The target is a bacterial RelE/ParE family toxin from a type II toxin-antitoxin system.

Target sequence: MIRSFKDKTTEAVSTGKAPKGFPADLLRTAQRKLFMLDNATELMDLGVPPGNRLEALKGDRAGQYSIRINEQFRVCFRWTDGGADDVEITDYH

Starting minibinder sequence: SGLYDEHLNIVKNEGPTIYEILDIVIEARAYIEDLFSKGVTKRQVREFVSFSRKLARELKKLLAKTKDPEDREFLQELIAFAYILVKKYSRFL

This is the structural model for those sequences.
């Protein structure tokens, strides 16, 4: 379950809205990933399919995880007690 | 039969646009969540879990016919999501 978003852009995308300046070709994939995240009950649920590339982040994002949207963008989040916090779509090469 | 049977028929019928399938899943999940807000019965939960299993089965059939790599990745994600829904809502039975 998503408990909080880090920004309004990610929150709007989660509801199917296209925020100003958000890449239109990213919208459907991003919404699909957020919907999966909102319905996951365990972190390992997000490791399937392997194309999600579930990853524990390091450095400045230590304590976060990500799942892949495409080669350029990821959904980043914190995971505690069966829920996701600080959910953010990030440009991440 | 209502909403779930209509949605399964769309998936079965048309080598459908993959984007229609995402909308179907979103609508079905919104429907069961509305029932939870109003006092859901175990029968209604069983019907949704059954729908989610049937959806996974139909998506696997569509995957077997699909050659485009991006469409295959999308279908694999939707199949994984259908099983997430089965797992999530089976806890209420």
């Amino acid at each position: 379950m998503i408990r909080s978003f880090k920004d309004k852009t990610t929150e709007a995308v989660s509801t199917g809205k296209a925020p100003k300046g958000f890449p239109a070709d990213l919208l459907r994939t991003a919404q699909r990933k957020l919907f999966m995240l909102d319905n996951a009950t365990e972190l390992m649920d997000l490791g399937v399919p392997p194309g999600n590339r579930l990853e524990a982040l390091k450095g400045d994002r230590a304590g976060q995880y990500s799942i892949r949207i495409n080669e350029q963008f990821r959904v980043c989040f914190r995971w505690t007690d069966g829920g996701a916090d600080d959910v953010e779509i990030t440009d991440y090469h | 039969s209502g909403l779930y049977d209509e949605h399964l028929n769309i998936v079965k019928n048309e080598g459908p646009t993959i984007y229609e399938i995402l909308d179907i899943v979103i609508e079905a999940r919104a429907y069961i969540e509305d029932l939870f807000s109003k006092g859901v019965t175990k029968r209604q939960v069983r019907e949704f879990v059954s729908f989610s299993r049937k959806l996974a089965r139909e998506l696997k059939k569509l995957l077997a016919k699909t050659k485009d790599p991006e469409d295959r990745e999308f279908l694999q994600e939707l199949i994984a999501f259908a099983y997430i829904l089965v797992k999530k809502y089976s806890r209420f039975l």

All structures and binding outcomes here are computational predictions, and none has been measured.

## Arg29→Leu and Glu77→Ser

What happens when the binder trades charged side chains for neutral ones through Arg29→Leu and Glu77→Ser? Arg29 touches the target's Phe35, hydrogen-bonds to Asn39 and forms a salt bridge with Asp38, while Glu77 pairs with target Arg32 and Lys33 and rests against Pro49.

Predicted affinity decreases, so the starting design remains the parent sequence. The mutant cannot be placed reliably on the target. Lost charge pairing may contribute, but neither mutation can be singled out.

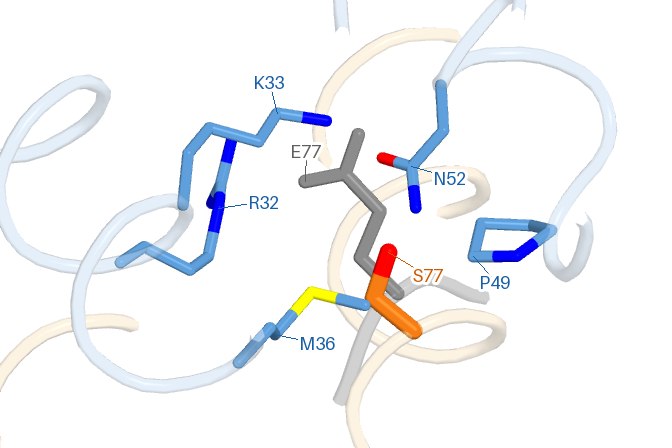
Glu77→Ser near target Arg32, Lys33 and Pro49, with the old side chain in gray, the new one in orange and target residues in blue. These views use one predicted model apiece and draw its polar contacts as dashes; a bond that most other predictions lack is treated as absent in the text.

## Ile84→Thr and Lys87→Glu

How do Ile84→Thr and Lys87→Glu fare in the binder's fourth helix? Ile84 lies against target Asn39 and Asp45, and Lys87 forms salt bridges with target Glu42 and Asp45.

The calculation disfavors the pair, which is dropped. No trustworthy bound structure emerges, though glutamate could repel the acidic patch and threonine offers less nonpolar surface.

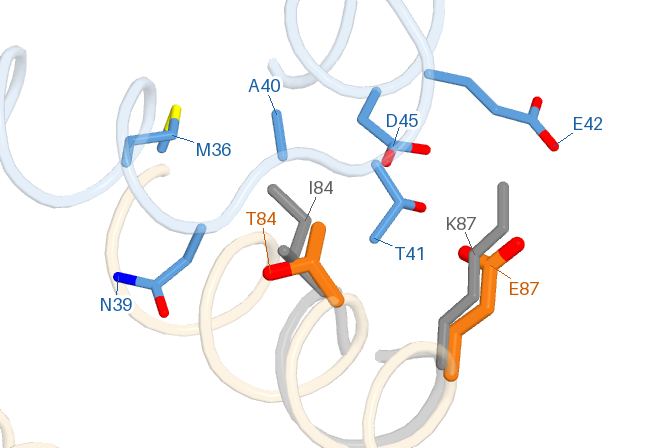
Ile84→Thr and Lys87→Glu, overlaid on the parent's pose near target Asn39, Glu42 and Asp45.

## Ile26→Val

Does removing a methyl group with Ile26→Val matter? Ile26, in the binder's second helix, leans on target Phe35.

The mutation is predicted to be neutral and is not kept. Valine still reaches the aromatic ring, which suggests the extra carbon is dispensable.

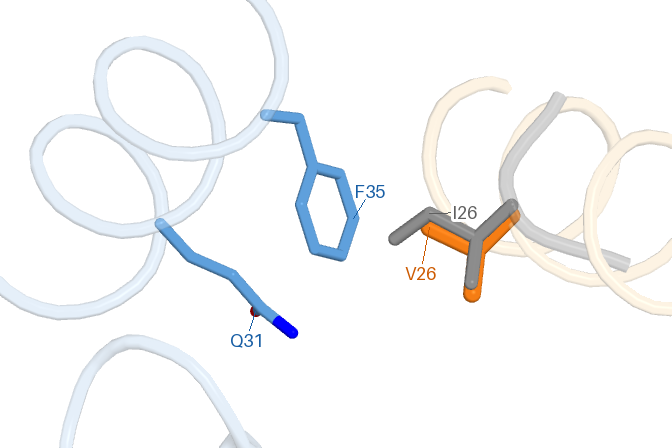
Ile26→Val beside target Gln31 and Phe35.

## Arg29→Ser

What does Arg29→Ser do to the second helix, where the long arginine reaches target Phe35, Asp38 and Asn39?

It is predicted to strengthen binding and enters the parent sequence. Serine gives up the salt bridge and hydrogen bond but still touches Phe35, and binder Lys87 now nestles against target Asp45. A smaller residue may let the helices settle better, outweighing the lost polar contacts.

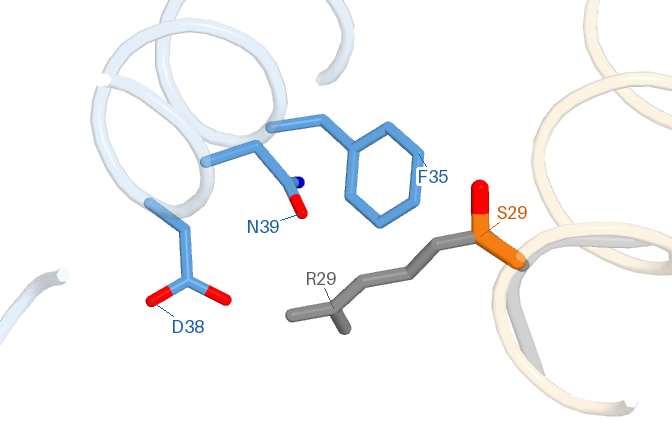
Arg29→Ser with target Phe35, Asp38 and Asn39.

## Phe81→Ile

How does the interface respond when Phe81→Ile replaces a ring with a branched chain? Phe81 projects from the fourth helix onto target Phe35, Met36 and Asn39.

Predicted affinity increases sharply, and the mutation is carried forward. Ile81 keeps Phe35 and Met36 but leaves Asn39, while binder Val25 gains contact with Phe35. The rigid ring may have kept the neighboring helix from closing in on this hydrophobic patch.

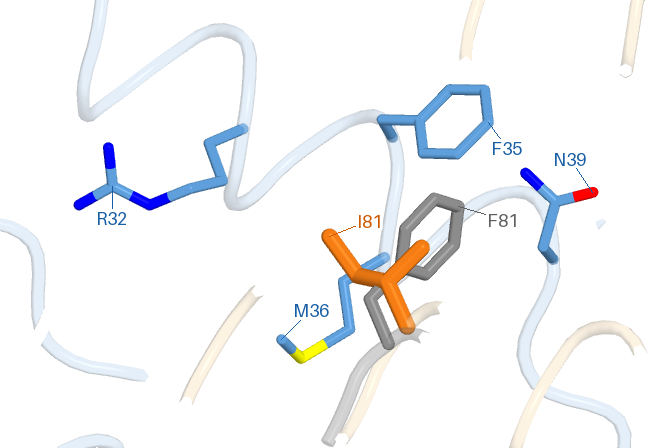
Phe81→Ile facing target Phe35, Met36 and Asn39.

## Ile26→Leu and Ile81→Phe

What if Ile26→Leu accompanies a return to the ring, Ile81→Phe? Both isoleucines touch target Phe35, and Ile81 also meets Met36.

This mutant is strongly disfavored by the calculation, and the parent sequence stands. Leu26 holds on to Phe35 and Phe81 regains target Asn39, but binder Val25 loses Phe35 and binder Glu77 no longer packs against target Arg32. Given the previous result, phenylalanine is the likelier cause.

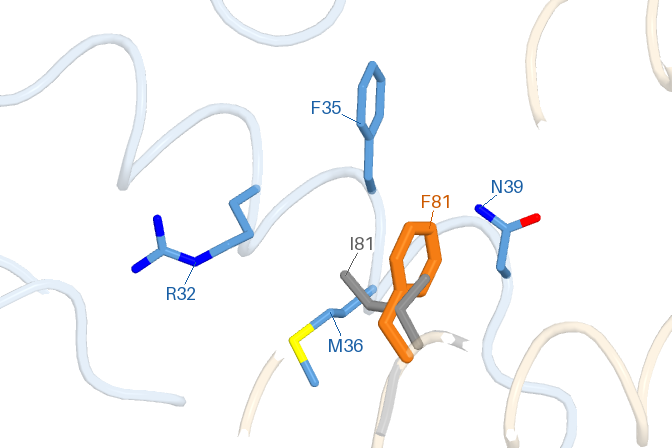
Ile81→Phe among target Arg32, Phe35, Met36 and Asn39.

## Ile26→Asn

Can a polar amide, introduced by Ile26→Asn, take the place of isoleucine against target Phe35?

The mutation is predicted to weaken binding, so isoleucine stays. Asparagine only grazes the ring, and a new contact between binder Leu85 and Phe35 does not compensate. A short polar side chain probably covers the aromatic surface poorly.

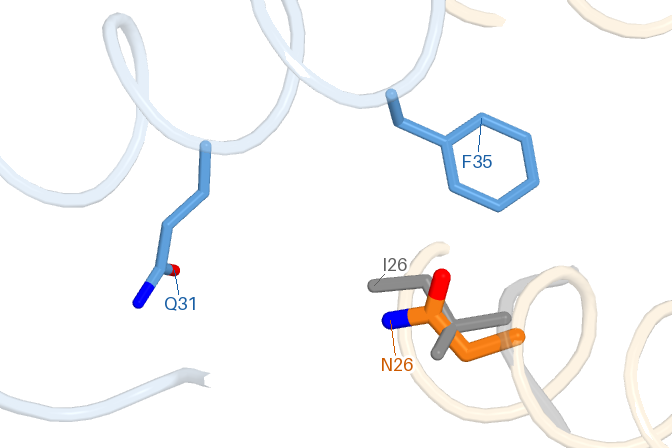
Ile26→Asn next to target Gln31 and Phe35.

## Glu73→Ala and Lys87→Glu

What follows from removing one charge with Glu73→Ala and reversing another with Lys87→Glu? In the parent sequence, Glu73 just brushes target Arg68, while Lys87 pairs with target Glu42 and Asp45.

The combination is predicted to be deleterious and is set aside. Ala73 makes no lasting contact, and Glu87 puts negative charge close to both acidic residues. Repulsion would fit this and the earlier Glu87 mutant, although neither tests that mutation alone.

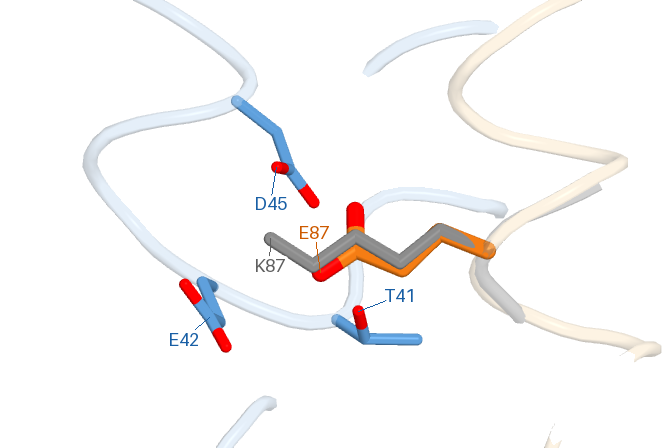
Lys87→Glu near target Thr41, Glu42 and Asp45.

## Ile18→Leu and Lys88→Gln

Do Ile18→Leu and Lys88→Gln make a difference? Ile18, in the second helix, has no consistent target contact. Lys88, in the fourth, hydrogen-bonds to target Asn39 and lies along it and Thr41.

Predicted affinity decreases steeply, and neither is kept. Leu18 stays off the interface, while Gln88 retains only Thr41. Binder Ile84 also loses target Met36, and binder Arg91 loses Thr41. Losing the lysine's hold on Asn39 is the more plausible explanation.

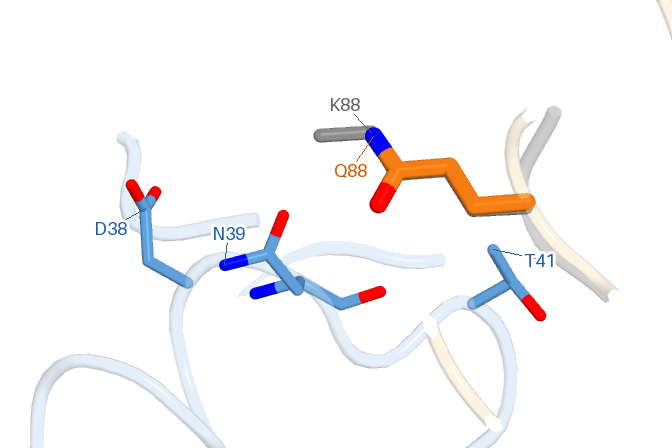
Lys88→Gln with target Asp38, Asn39 and Thr41.

## Lys88→Glu

What about Lys88→Glu alone, which places an acid where lysine meets target Asn39 and Thr41?

It is predicted to weaken binding greatly, so Lys88 remains. The bound arrangement is too uncertain to read contacts from. Glutamate cannot donate lysine's hydrogen bond, however, and the target's nearby acidic residues may repel it.

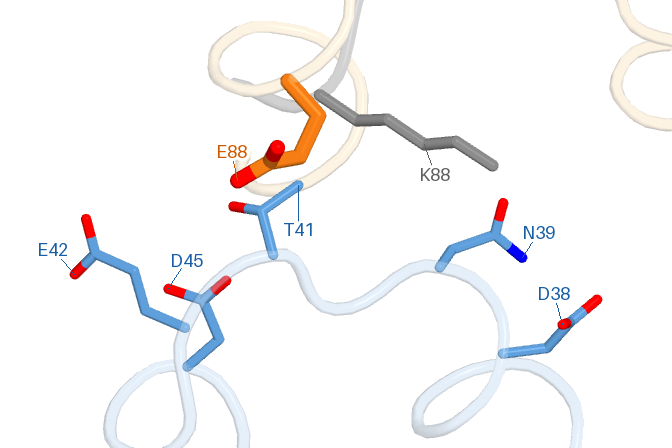
Lys88→Glu, overlaid on the parent's pose near target Asp38, Asn39, Thr41 and Glu42.

## Glu77→Asp

Does side-chain length count when the charge stays the same, as in Glu77→Asp? Glu77 forms salt bridges with target Arg32 and Lys33 and also touches Met36 and Pro49.

The calculation favors aspartate, which joins the parent sequence. It preserves the salt bridges and the Met36 contact while letting go of Pro49. The shorter chain may make the same pairings with less flexibility to lose.

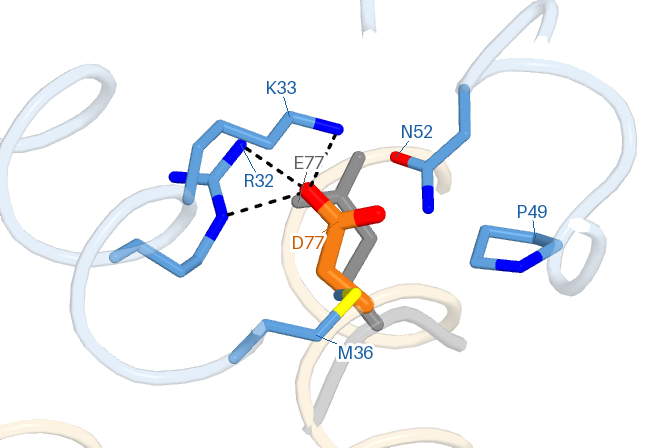
Glu77→Asp beside target Arg32, Lys33, Met36 and Pro49.

## Asp23→Ala and Ile81→Met

How does Asp23→Ala combine with Ile81→Met? Asp23, in the second helix, pairs with target Arg28, and Ile81 sits on target Phe35 and Met36.

Predicted affinity is about the same, and the parent sequence is retained. Ala23 loses the salt bridge, while Met81 keeps the hydrophobic contacts and adds target Arg32. Binder Leu85 gains Phe35 as binder Ile84 loses target Asp45. These changes may cancel, or each may matter little.

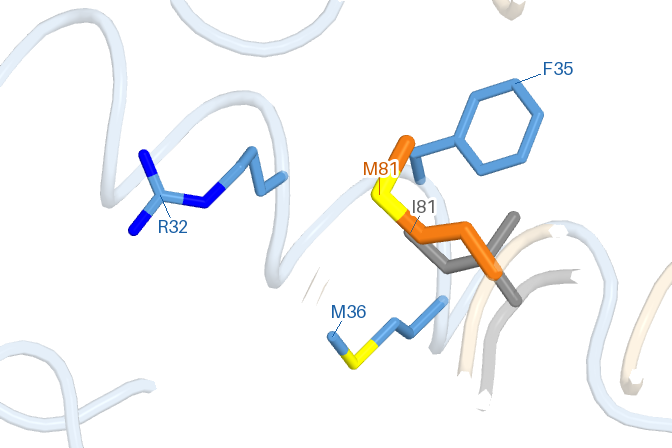
Ile81→Met against target Arg32, Phe35 and Met36.

## Leu22→Tyr

What does an aromatic ring do at the second-helix position that rests on target Arg32, as in Leu22→Tyr?

The calculation shows no clear preference, so leucine stays. Tyrosine touches the same arginine and finds no new partner, suggesting room for bulk but little reward for it.

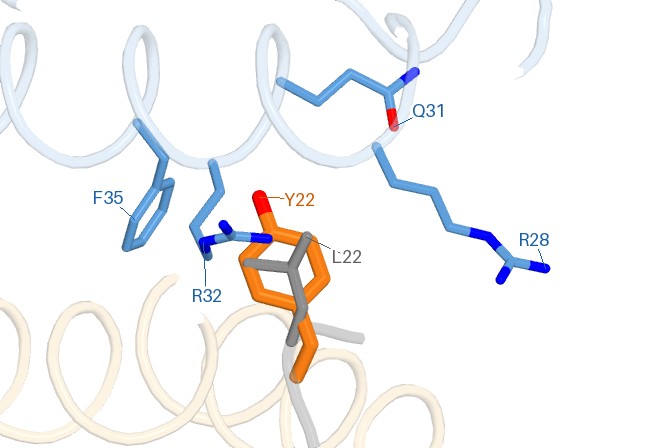
Leu22→Tyr near target Arg28, Gln31, Arg32 and Phe35.

## Lys87→Ile

What happens when Lys87→Ile removes the positive charge that pairs with target Glu42 and Asp45?

The mutation is predicted to be neutral and is not adopted. Isoleucine merely skims target Thr41 and Asp45. The salt bridges may contribute little because water competes for the charges, so the Glu87 mutants more likely suffer from repulsion or their accompanying mutations.

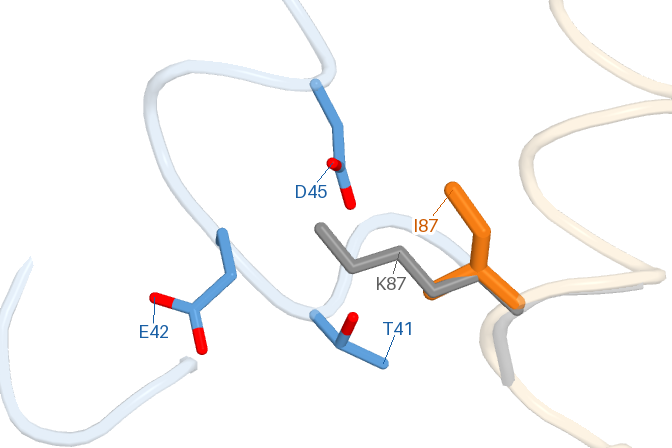
Lys87→Ile with target Thr41, Glu42 and Asp45.

## Leu22→Phe and Ile26→Lys

How does the second helix take Leu22→Phe together with Ile26→Lys? Leu22 contacts target Arg32, and Ile26 contacts target Phe35.

Predicted binding holds roughly steady, leaving the parent sequence unchanged. Phe22 spreads across target Gln31, Arg32 and Phe35, and Lys26 still meets Phe35. Lysine's long carbon chain may cover the ring as asparagine cannot, though Phe22 could be masking a cost.

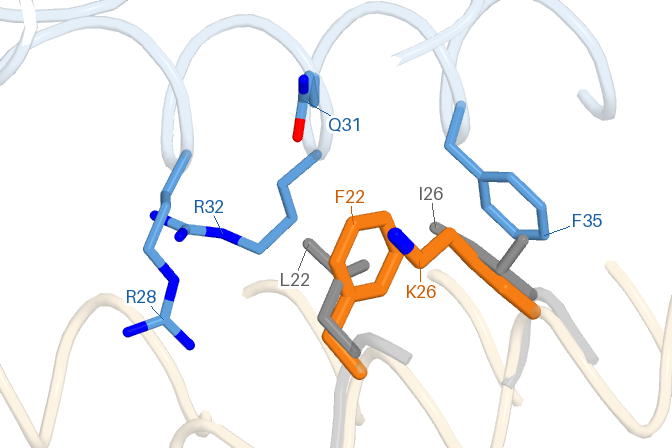
Leu22→Phe and Ile26→Lys facing target Gln31, Arg32 and Phe35.

## Tyr19→Asp and Phe74→Ala

What comes of removing aromatic rings with Tyr19→Asp and Phe74→Ala? Tyr19, in the second helix, makes a backbone hydrogen bond with target Arg28, and Phe74, in the fourth, lies against target Arg32.

The pair is predicted to be beneficial, and both enter the parent sequence. Asp19 keeps the hydrogen bond and adds packing and a salt bridge with Arg28. Ala74 hardly reaches Arg32, but binder Leu78 now does, and binder Asp77 packs against target Lys33. The gain could come from charge pairing, reduced crowding or both.

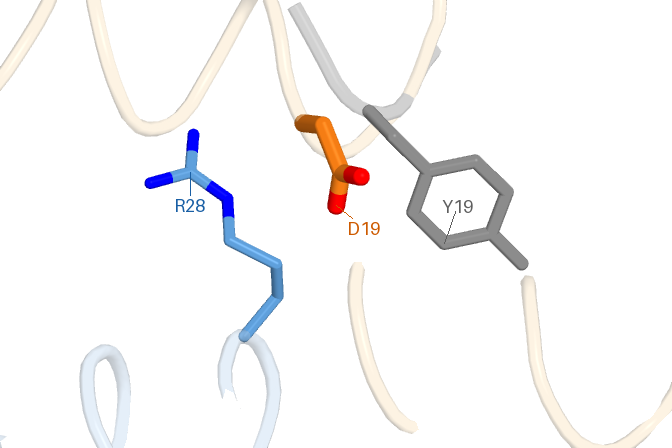
Tyr19→Asp beside target Arg28.

## Asp23→Tyr and Ile26→Leu

Where do Asp23→Tyr and Ile26→Leu lead? Asp23 forms a salt bridge with target Arg28, and Ile26 rests on target Phe35.

The mutant is predicted to be neutral and is not carried forward. Leu26 maintains the Phe35 contact. Tyr23 lies against Arg28 and hydrogen-bonds to it, but binder Asp19 loses its salt bridge and backbone hydrogen bond there. One way of holding the arginine apparently substitutes for another.

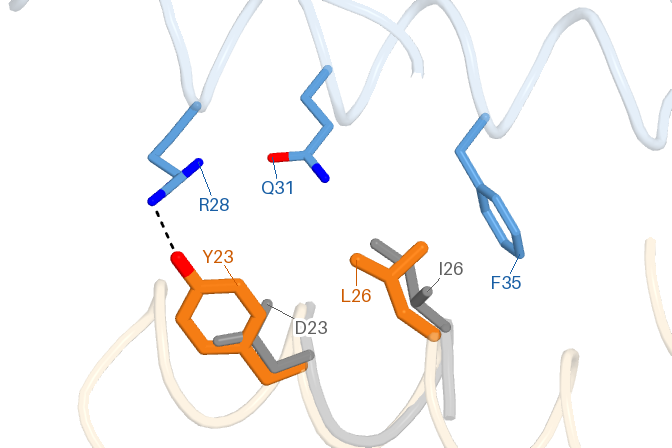
Asp23→Tyr and Ile26→Leu near target Arg28, Gln31 and Phe35.

## What the target wants from a binder

The best design carries Tyr19→Asp, Arg29→Ser, Phe74→Ala, Glu77→Asp and Phe81→Ile. Its interface is modelled with confidence, and its predicted binding is far stronger than that of the starting design.

Final sequence: SGLYDEHLNIVKNEGPTIDEILDIVIEASAYIEDLFSKGVTKRQVREFVSFSRKLARELKKLLAKTKDPEDREALQDLIAIAYILVKKYSRFL

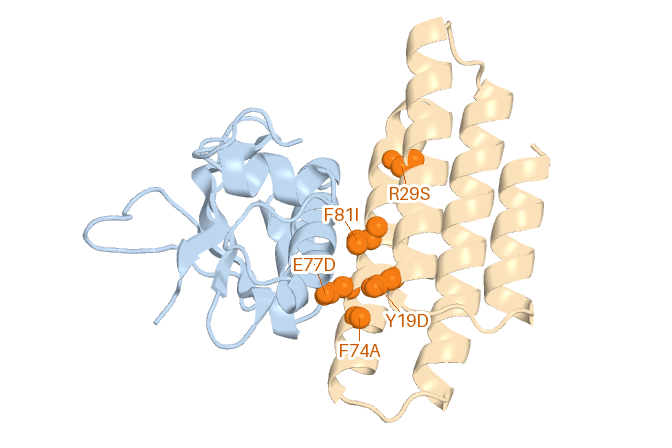
The final complex, with the target in pale blue, the binder in pale orange and side chains that differ from the start as orange spheres.

The predictions favor aliphatic side chains over the target's Phe35 and Met36. At binder position 81, isoleucine does far better than phenylalanine, and flexible methionine appears tolerated. Position 26 accepts isoleucine or valine, and leucine or lysine in combinations, but asparagine is disfavored. Nearby at 29, small serine is preferred to arginine.

Around this patch, the calculations favor acidic residues facing the target's basic ones: aspartate at binder position 77 for Arg32 and Lys33, and aspartate at 19 for Arg28, the latter tested only alongside alanine at 74. They also support keeping binder Lys88 against target Asn39, where glutamate is especially costly. Binder position 87 can do without its positive charge, but an acid there, facing target Glu42 and Asp45, is probably best avoided.